Fitting a small helical binder to a putative restriction endonuclease

A phenylalanine on a surface loop stood out at this binding site, offering a broad, oily ring for a partner's helices to gather around. It belonged to the target, a putative restriction endonuclease domain-containing protein from Bacillota, and its partner here was an 81-residue minibinder.

Target sequence: MEVQLDPKQLERWERIDGVIYDMTPSPSTEHQRIVGRLFRDISGYLKGKTCECFTAPFDVYLDGNKSGNYVQPDITVVCDPSKLRPHGCVGVPDMVVEVLSPATAYKDKTVKLRAYKAAGVREYWIVDPHHQIVEVYRLTDTNVFPTVHNKDETVTVSIFEGLDINLRDIF

Starting binder: DRFEELLSAFESALKEGDPRYRYYAHILLSAMFVNGPDAPDDEELNQLYRRVDRASFRGEPPLTPEDFKDIKRLFRRFARQ

A model of the two together, with the target as the first chain:
């Protein structure tokens, strides 16, 4: 269990099931490179479409209010424009991507996985730079079972027709 | 059943010394977290997951037949929720 933190003393933080998490101050170059490449491919596909994608820092209020679960995913995809407010996404995004670091891996694979499923996120990607793999969770399935992909694969984003991500271009 | 297939692959890989057992163990544990409402709060599952992650990530002690038994037992507990 995380130590109780005062968010007024933090530049960046998340709140999940009442627990405040201090965000890693600076991501590595490798982390930023992967986020940028994924964003390039996703945002390129979304050009001219209703859905938009965003990179952190970007506030997401999963419960539709500022008192509930609050996250800053590495990449957020929102297809309902009414959820986009001047200060972030108010409501459940359609897709979330988290790129792991050693400090966050446990949280991303456990606490956030549960929170995103409970909120109704449709697709959740956990990207592991160290092993060069992507775990894909289709969270709306009855029995969610992740698929795991290495860098030699091309992965279709299941909520979109025709968005294929060549993982060689990401890692 | 995909879970049973992965359990069988995990057991076989352990017996043969095939390092892919880490991959199978990781997927099995992740599936428990996503499908079991109490899984995030279960101390035993969390400790096992961290051990599997450490073994895969840092090359620390390999997983054992006891770890397979633990994973199988935990599946029965969380698959019934």
């Amino acid at each position: 269990m995380e130590v109780q933190l005062d968010p007024k003393q933090l530049e960046r933080w998340e709140r999940i099931d009442g627990v405040i998490y201090d965000m890693t101050p600076s991501p590595s170059t490798e982390h930023q490179r992967i986020v940028g490449r994924l964003f390039r491919d996703i945002s390129g596909y979304l050009k001219g479409k209703t859905c938009e994608c965003f990179t952190a820092p970007f506030d997401v209020y999963l419960d539709g209010n500022k008192s509930g679960n609050y996250v800053q995913p590495d990449i957020t995809v929102v297809c309902d424009p009414s959820k986009l407010r001047p200060h972030g996404c108010v409501g459940v995004p359609d897709m979330v991507v988290e790129v792991l670091s050693p400090a966050t891996a446990y949280k991303d694979k456990t606490v956030k996985l549960r929170a995103y499923k409970a909120a109704g996120v449709r697709e959740y990607w956990i990207v592991d730079p160290h092993h060069q793999i992507v775990e894909v969770y289709r969270l709306t399935d009855t029995n969610v079972f992740p698929t795991v992909h290495n860098k030699d694969e091309t992965v279709t984003v299941s909520i979109f027709e025709g968005l294929d991500i060549n993982l060689r271009d990401i890692f | 059943d995909r879970f049973e297939e992965l359990l069988s692959a995990f057991e076989s890989a352990l017996k043969e010394g095939d390092p892919r057992y880490r991959y199978y163990a990781h997927i099995l544990l992740s599936a428990m977290f996503v499908n079991g409402p109490d899984a995030p709060d279960d101390e035993e599952l969390n400790q096992l997951y961290r051990r599997v992650d450490r073994a895969s990530f840092r090359g620390e002690p390999p997983l054992t037949p006891e770890d397979f038994k633990d994973i199988k037992r935990l599946f029965r507990r969380f698959a019934r929720q």

Every structure here was computed, and every statement about binding is a prediction drawn from a modeled interface, not a measurement.

In the starting model, the binder's Arg2, Phe3 and Leu6 on helix 1, along with Ala31 on helix 2, surrounded that ring, the target's Phe145. Helix 2 also reached a target helix bearing Lys109, Thr110, Leu113 and Lys117, while helix 3 met the target's Tyr106 and Lys109. A script chose the changes, and each variant was built on and compared with the best design so far, called the baseline.

The first variant combined F33D and N46M, and from what the model said, the pair likely diminished binding. The binder's Phe33, on helix 2, had rested against the target's Thr110, and Asn46, on helix 3, had hydrogen-bonded to the target's Tyr106. Aspartate replaced a large ring with a small charged group, and methionine lacked asparagine's polar amide. The variant could not be placed reliably on the target, so either loss may have mattered. Neither change was kept.

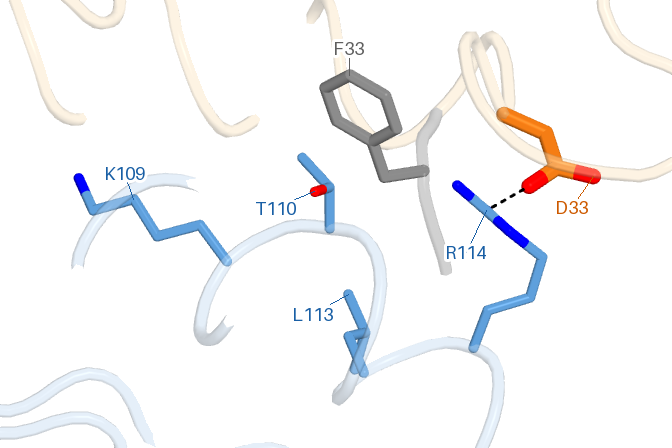
F33D, with the old side chain in gray, the new one in orange, and the target's Lys109, Thr110, Leu113 and Arg114 in blue. The close-ups each come from a single predicted structure, whose polar contacts are dashed; the text counts only contacts that most of the models share.

N35D with P37A was predicted to be detrimental to binding, relative to the baseline. On helix 2, Asn35 had lain against the target's Val144 and hydrogen-bonded to its backbone, while Pro37, in the following loop, only grazed the target's Arg114. Asparagine's side chain can donate a hydrogen bond and charged aspartate's cannot, which is one possible explanation. Removing proline may also have loosened the loop. No dependable structure emerged, and the pair was dropped.

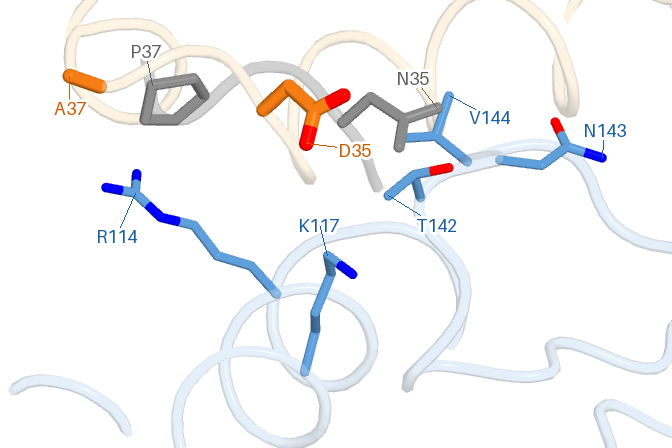
N35D and P37A, shown with the target's Arg114, Lys117, Asn143 and Val144.

Put simply, I27F made the binder stick less tightly in the prediction. Ile27, on helix 2, had nestled against the target's Pro146 and Val148. Phenylalanine is just as suited to oily surroundings, but it is longer, flatter and bulkier, so the likely problem was fit. That remained an inference, since the model could not settle on how this variant sat. Isoleucine stayed.

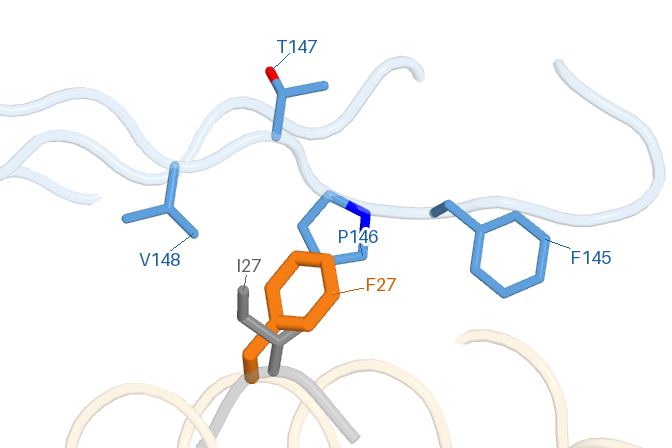
I27F beside the target's Phe145, Pro146, Thr147 and Val148.

Next came V34Q with R50M, which, going by the model, likely weakened binding. Val34, on helix 2, had tucked among the target's Leu113, Lys117 and Val144, with a backbone hydrogen bond to Lys117. Arg50, on helix 3, had leaned on the target's Tyr106. Burying a polar glutamine in valine's largely nonpolar niche could be costly, but the new contacts were uncertain and the two changes were not separated. Both were discarded.

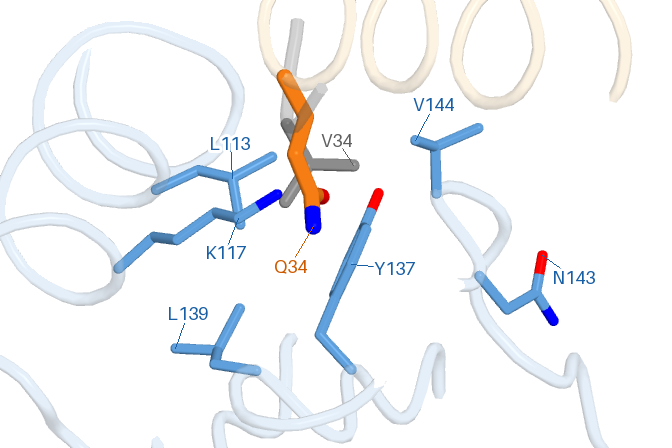
V34Q among the target's Leu113, Lys117, Tyr137 and Val144.

F33Y was likely neutral for binding, as computed against the baseline. Tyrosine kept the ring against the target's Thr110, and its backbone made a hydrogen bond to the target's Arg114. Elsewhere, the bond between the binder's Asn46 and the target's Tyr106 disappeared. The site seemed to accept the extra hydroxyl without rewarding it, and the baseline stayed as it was.

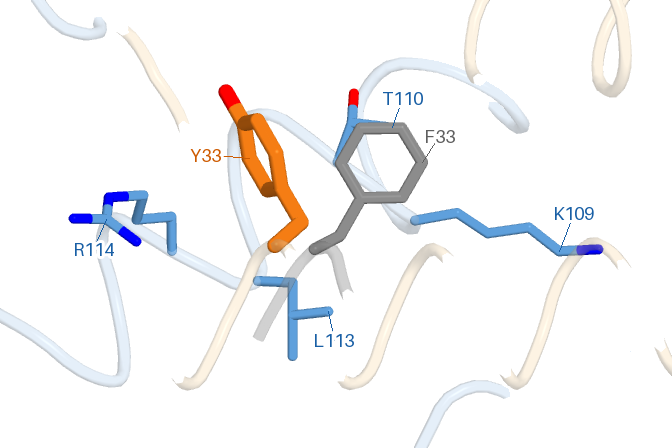
F33Y with the target's Lys109, Thr110, Leu113 and Arg114.

V34K and D41N together were expected to make the binder hold the target less tightly. Asp41, in a binder loop, had no lasting contact to lose, which cast more suspicion on position 34. There, lysine brought a long, positively charged chain to the spot where valine had met the target's Leu113, Val144 and similarly charged Lys117. Crowding or repulsion was plausible, though the model gave no trustworthy arrangement to check. The variant was set aside.

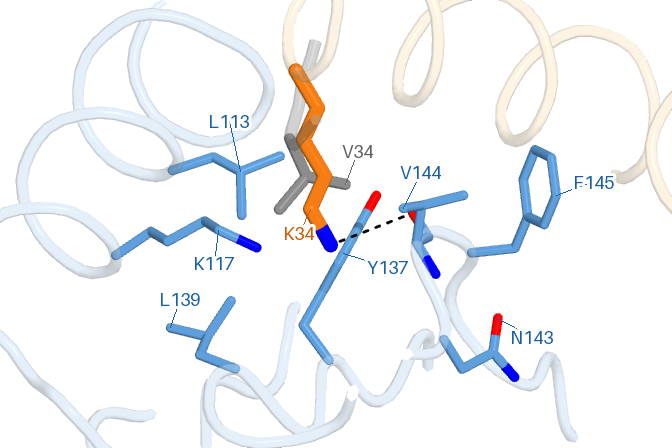
V34K among the target's Leu113, Lys117, Val144 and Phe145.

From what the model said, F3V likely had no effect on binding. Phe3, on helix 1, had touched the target's Phe145, and the smaller valine still did. A nonpolar contact was apparently enough here, with no need for one ring to meet another. With nothing gained, Phe3 remained.

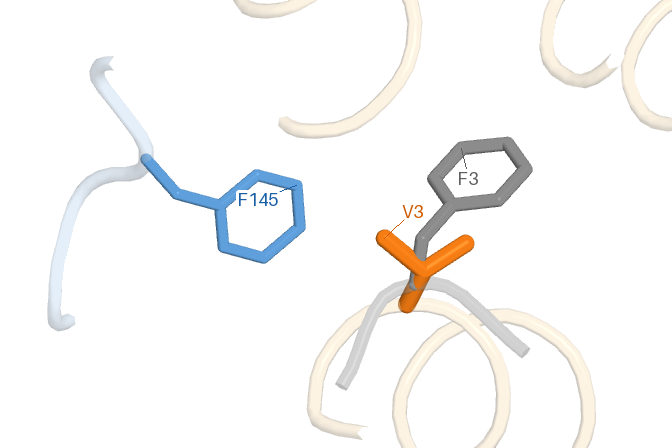
F3V next to the target's Phe145.

Relative to the baseline, P40F was predicted to be neutral. The binder's loop residue Pro40 had lain against the target's Arg114, and phenylalanine extended that contact to Thr110 and Val111. The binder's Ser30 also gained a hydrogen bond to the backbone of the target's Lys109, and its Phe75 reached Phe145, while its Arg50 left Tyr106. A busier interface was not necessarily a better one, and the change was not adopted.

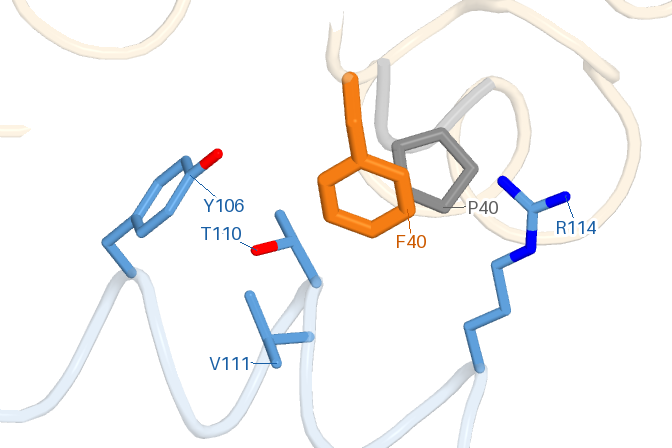
P40F with the target's Tyr106, Thr110, Val111 and Arg114.

In plain terms, D41M left the modeled binder sticking just as before. Where Asp41 had made no consistent contact, methionine reached from the loop to the target's Thr110, but the neighboring Pro40 came away from the target's Arg114. The loop may simply have traded one contact for another. Asp41 was retained.

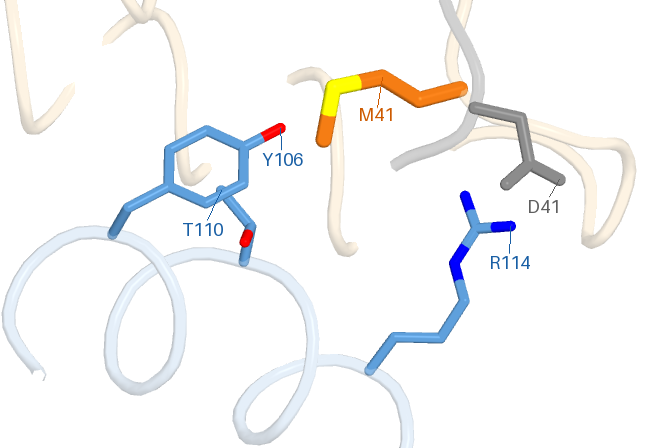
D41M near the target's Tyr106, Thr110 and Arg114.

According to the model, P40S likely made no difference to binding. Serine lay against the target's Arg114 as proline had, although the binder's Arg2 no longer rested on the target's Phe145. With both a large ring and a small polar group tolerated, position 40 did not seem to depend on proline's rigidity. The baseline was unchanged.

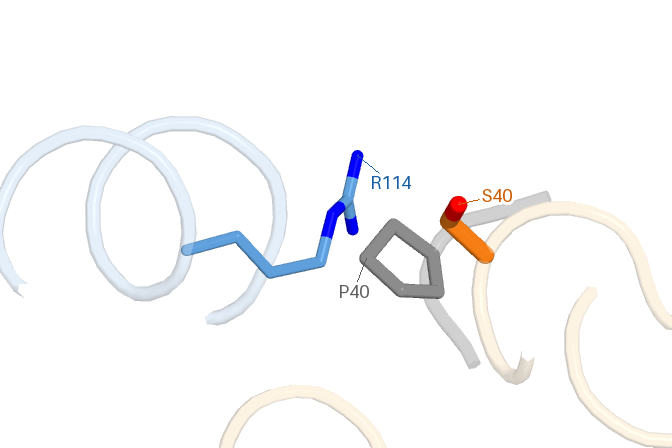
P40S beside the target's Arg114.

D53E was computed to be about neutral for binding. Asp53, on helix 3, had formed a salt bridge with the target's Lys109. Glutamate, with the same charge on a longer chain, only brushed Lys109 and Tyr106, and the binder's Arg50 lost its contact with Tyr106. Salt bridges compete with water and often contribute little overall, which may explain why losing this one went unpunished. The change was not carried forward.

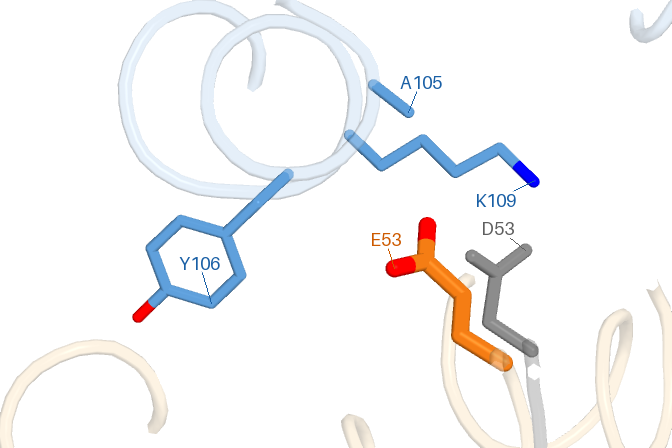
D53E with the target's Ala105, Tyr106 and Lys109.

Put simply, R50F was predicted to leave the binder's grip as it was. Phenylalanine took over arginine's place against the target's Tyr106. Pairing aromatic rings can be favorable, but here it appeared to offer no more than arginine had, so Arg50 stayed.

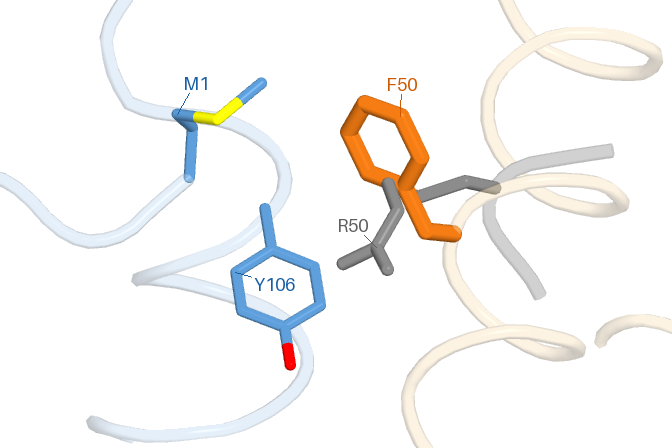
R50F with the target's Met1 and Tyr106.

The model indicated that R50Y likely had no effect on binding either. Unlike arginine or phenylalanine, tyrosine kept no steady hold on the target's Tyr106 or any other target residue. That suggested direct contact from position 50 was worth little, and the baseline again stood.

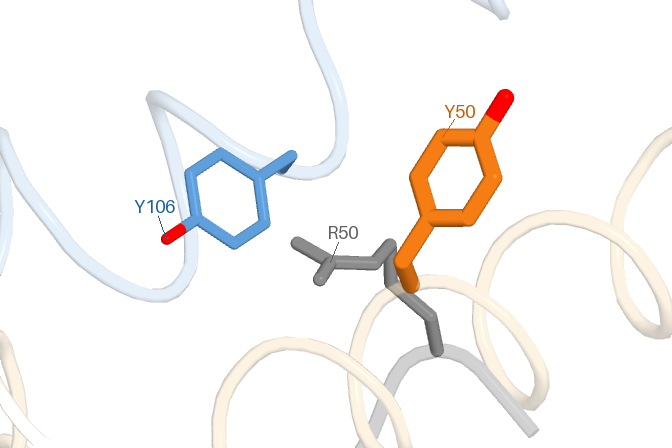
R50Y and the target's Tyr106.

R50L with F57T, both on helix 3, was likely neutral in the computed comparison. Leucine preserved the contact with the target's Tyr106. Phe57 had only skimmed the target's Pro102, His130 and His131, and the shorter threonine had no regular partner, so there was probably little to lose. The starting design remained the baseline.

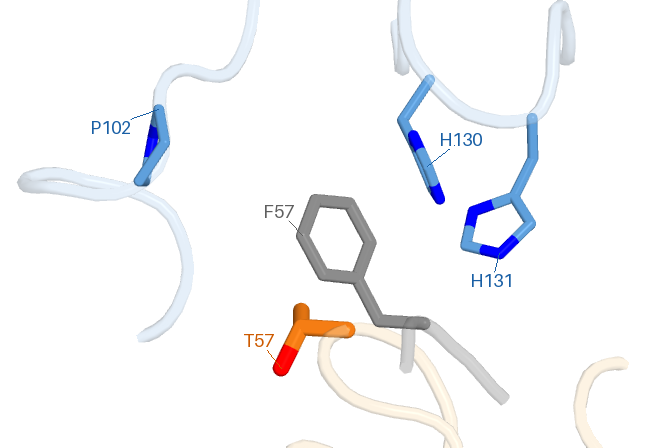
F57T near the target's Pro102, His130 and His131.

A31V and Y49W together made the binder stick far more tightly in the prediction. On helix 2, Val31 met the target's Phe145 as alanine had, but with a larger nonpolar side chain. On helix 3, Trp49 kept tyrosine's contacts with the target's Tyr106 and Lys109 and extended to Thr110. The binder's Ser30 gained a hydrogen bond to the Lys109 backbone. Meanwhile its His26 left Lys109, its Arg50 left Tyr106, and its Val34 lost the backbone bond to Lys117.

Both changes enlarged a side chain that was already touching the target, so better filling of the interface was a reasonable explanation. Tryptophan's broad double ring, for example, suits both an aromatic neighbor and the carbon stalk of a lysine. Neither change was tried alone, however, so the credit belonged to the pair. Both entered the new baseline.

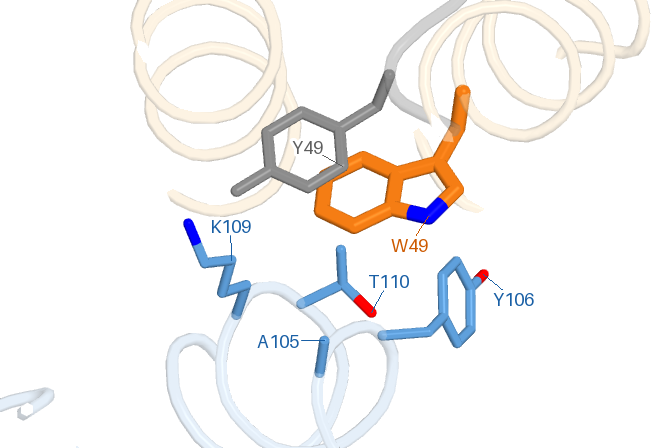
Y49W against the target's Ala105, Tyr106, Lys109 and Thr110.

From what the model said, R50K likely enhanced binding. In this baseline Arg50 had no stable contact with the target, and lysine, also positive, had none either. The differences lay elsewhere: the binder's His26 returned to the target's Lys109, its Ser56 made a backbone hydrogen bond to His131, and its Phe57 settled against Pro102. Helix 3 may have shifted subtly, but contacts at position 50 did not explain the gain. Lys50 joined Val31 and Trp49 in the baseline.

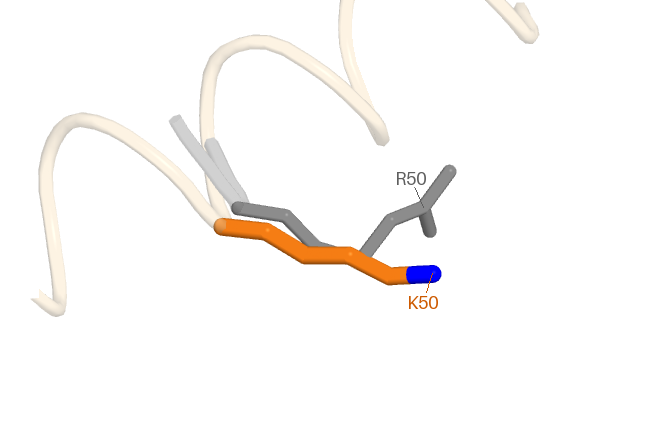
R50K, with no target residue near enough to be drawn.

F33Y, tried on this updated baseline, was predicted to be neutral for binding. Phe33 now both rested on the target's Thr110 and made a backbone hydrogen bond to Arg114, and tyrosine did the same. The two rings had thus looked interchangeable in two different backgrounds. Phenylalanine was kept.

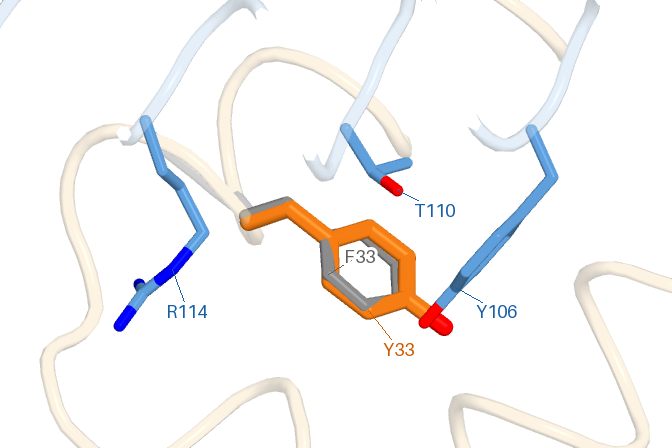
F33Y with the target's Tyr106, Thr110 and Arg114.

Put simply, F33S was expected to make the binder stick far less tightly. Serine hydrogen-bonded to the target's Arg114, but the packing against Thr110 was gone, as was the backbone bond from the binder's Gly36 to Arg114. The ring probably both covered the target helix and supported the adjoining binder loop. That reading also fit the tolerance of tyrosine and the setback in the variant carrying aspartate. The change was rejected.

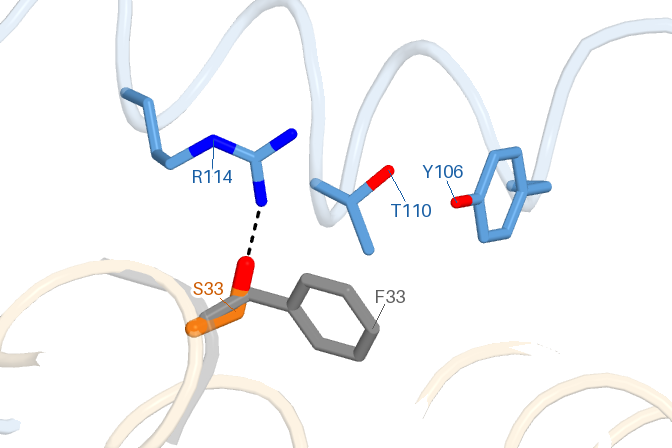
F33S with the target's Tyr106, Thr110 and Arg114.

The best design overall carried A31V, Y49W and R50K. It was predicted to bind far better than the starting design, and its interface was modeled with confidence.

Final binder: DRFEELLSAFESALKEGDPRYRYYAHILLSVMFVNGPDAPDDEELNQLWKRVDRASFRGEPPLTPEDFKDIKRLFRRFARQ

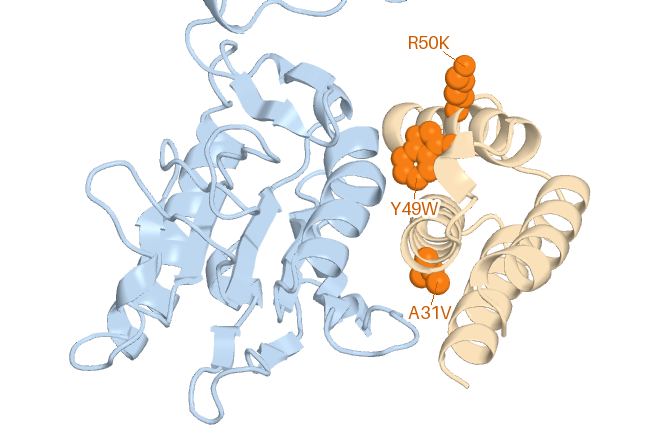
The whole final complex, with the target in pale blue, the binder in pale orange, and the side chains changed by A31V, Y49W and R50K as orange spheres.

For this target, the predictions favored a binder whose helix 2 carried well-fitted nonpolar side chains. That meant isoleucine at 27 against the target's Pro146 and Val148, an aromatic ring at 33 over Thr110, and a compact valine at 34 among Leu113, Lys117 and Val144. They strongly favored the combination of valine at 31, against the target's Phe145 and Pro146, with tryptophan at 49, across Tyr106, Lys109 and Thr110. Around this core, the binder's Arg2, Phe3, Leu6 and Phe75 enclosed Phe145, while its polar Ser30 and Asn35 hydrogen-bonded to the target's backbone. Lysine was preferred at binder position 50 for no evident local reason, and positions 3, 40, 41, 53 and 57 each accepted a substitution in the starting background.

The predictions argued most directly against shrinking the ring at binder position 33 to serine or putting a bulky phenylalanine at 27. With less certainty, because those changes came in pairs, they also argued against aspartate at 33 or 35 and a long polar or charged side chain at 34.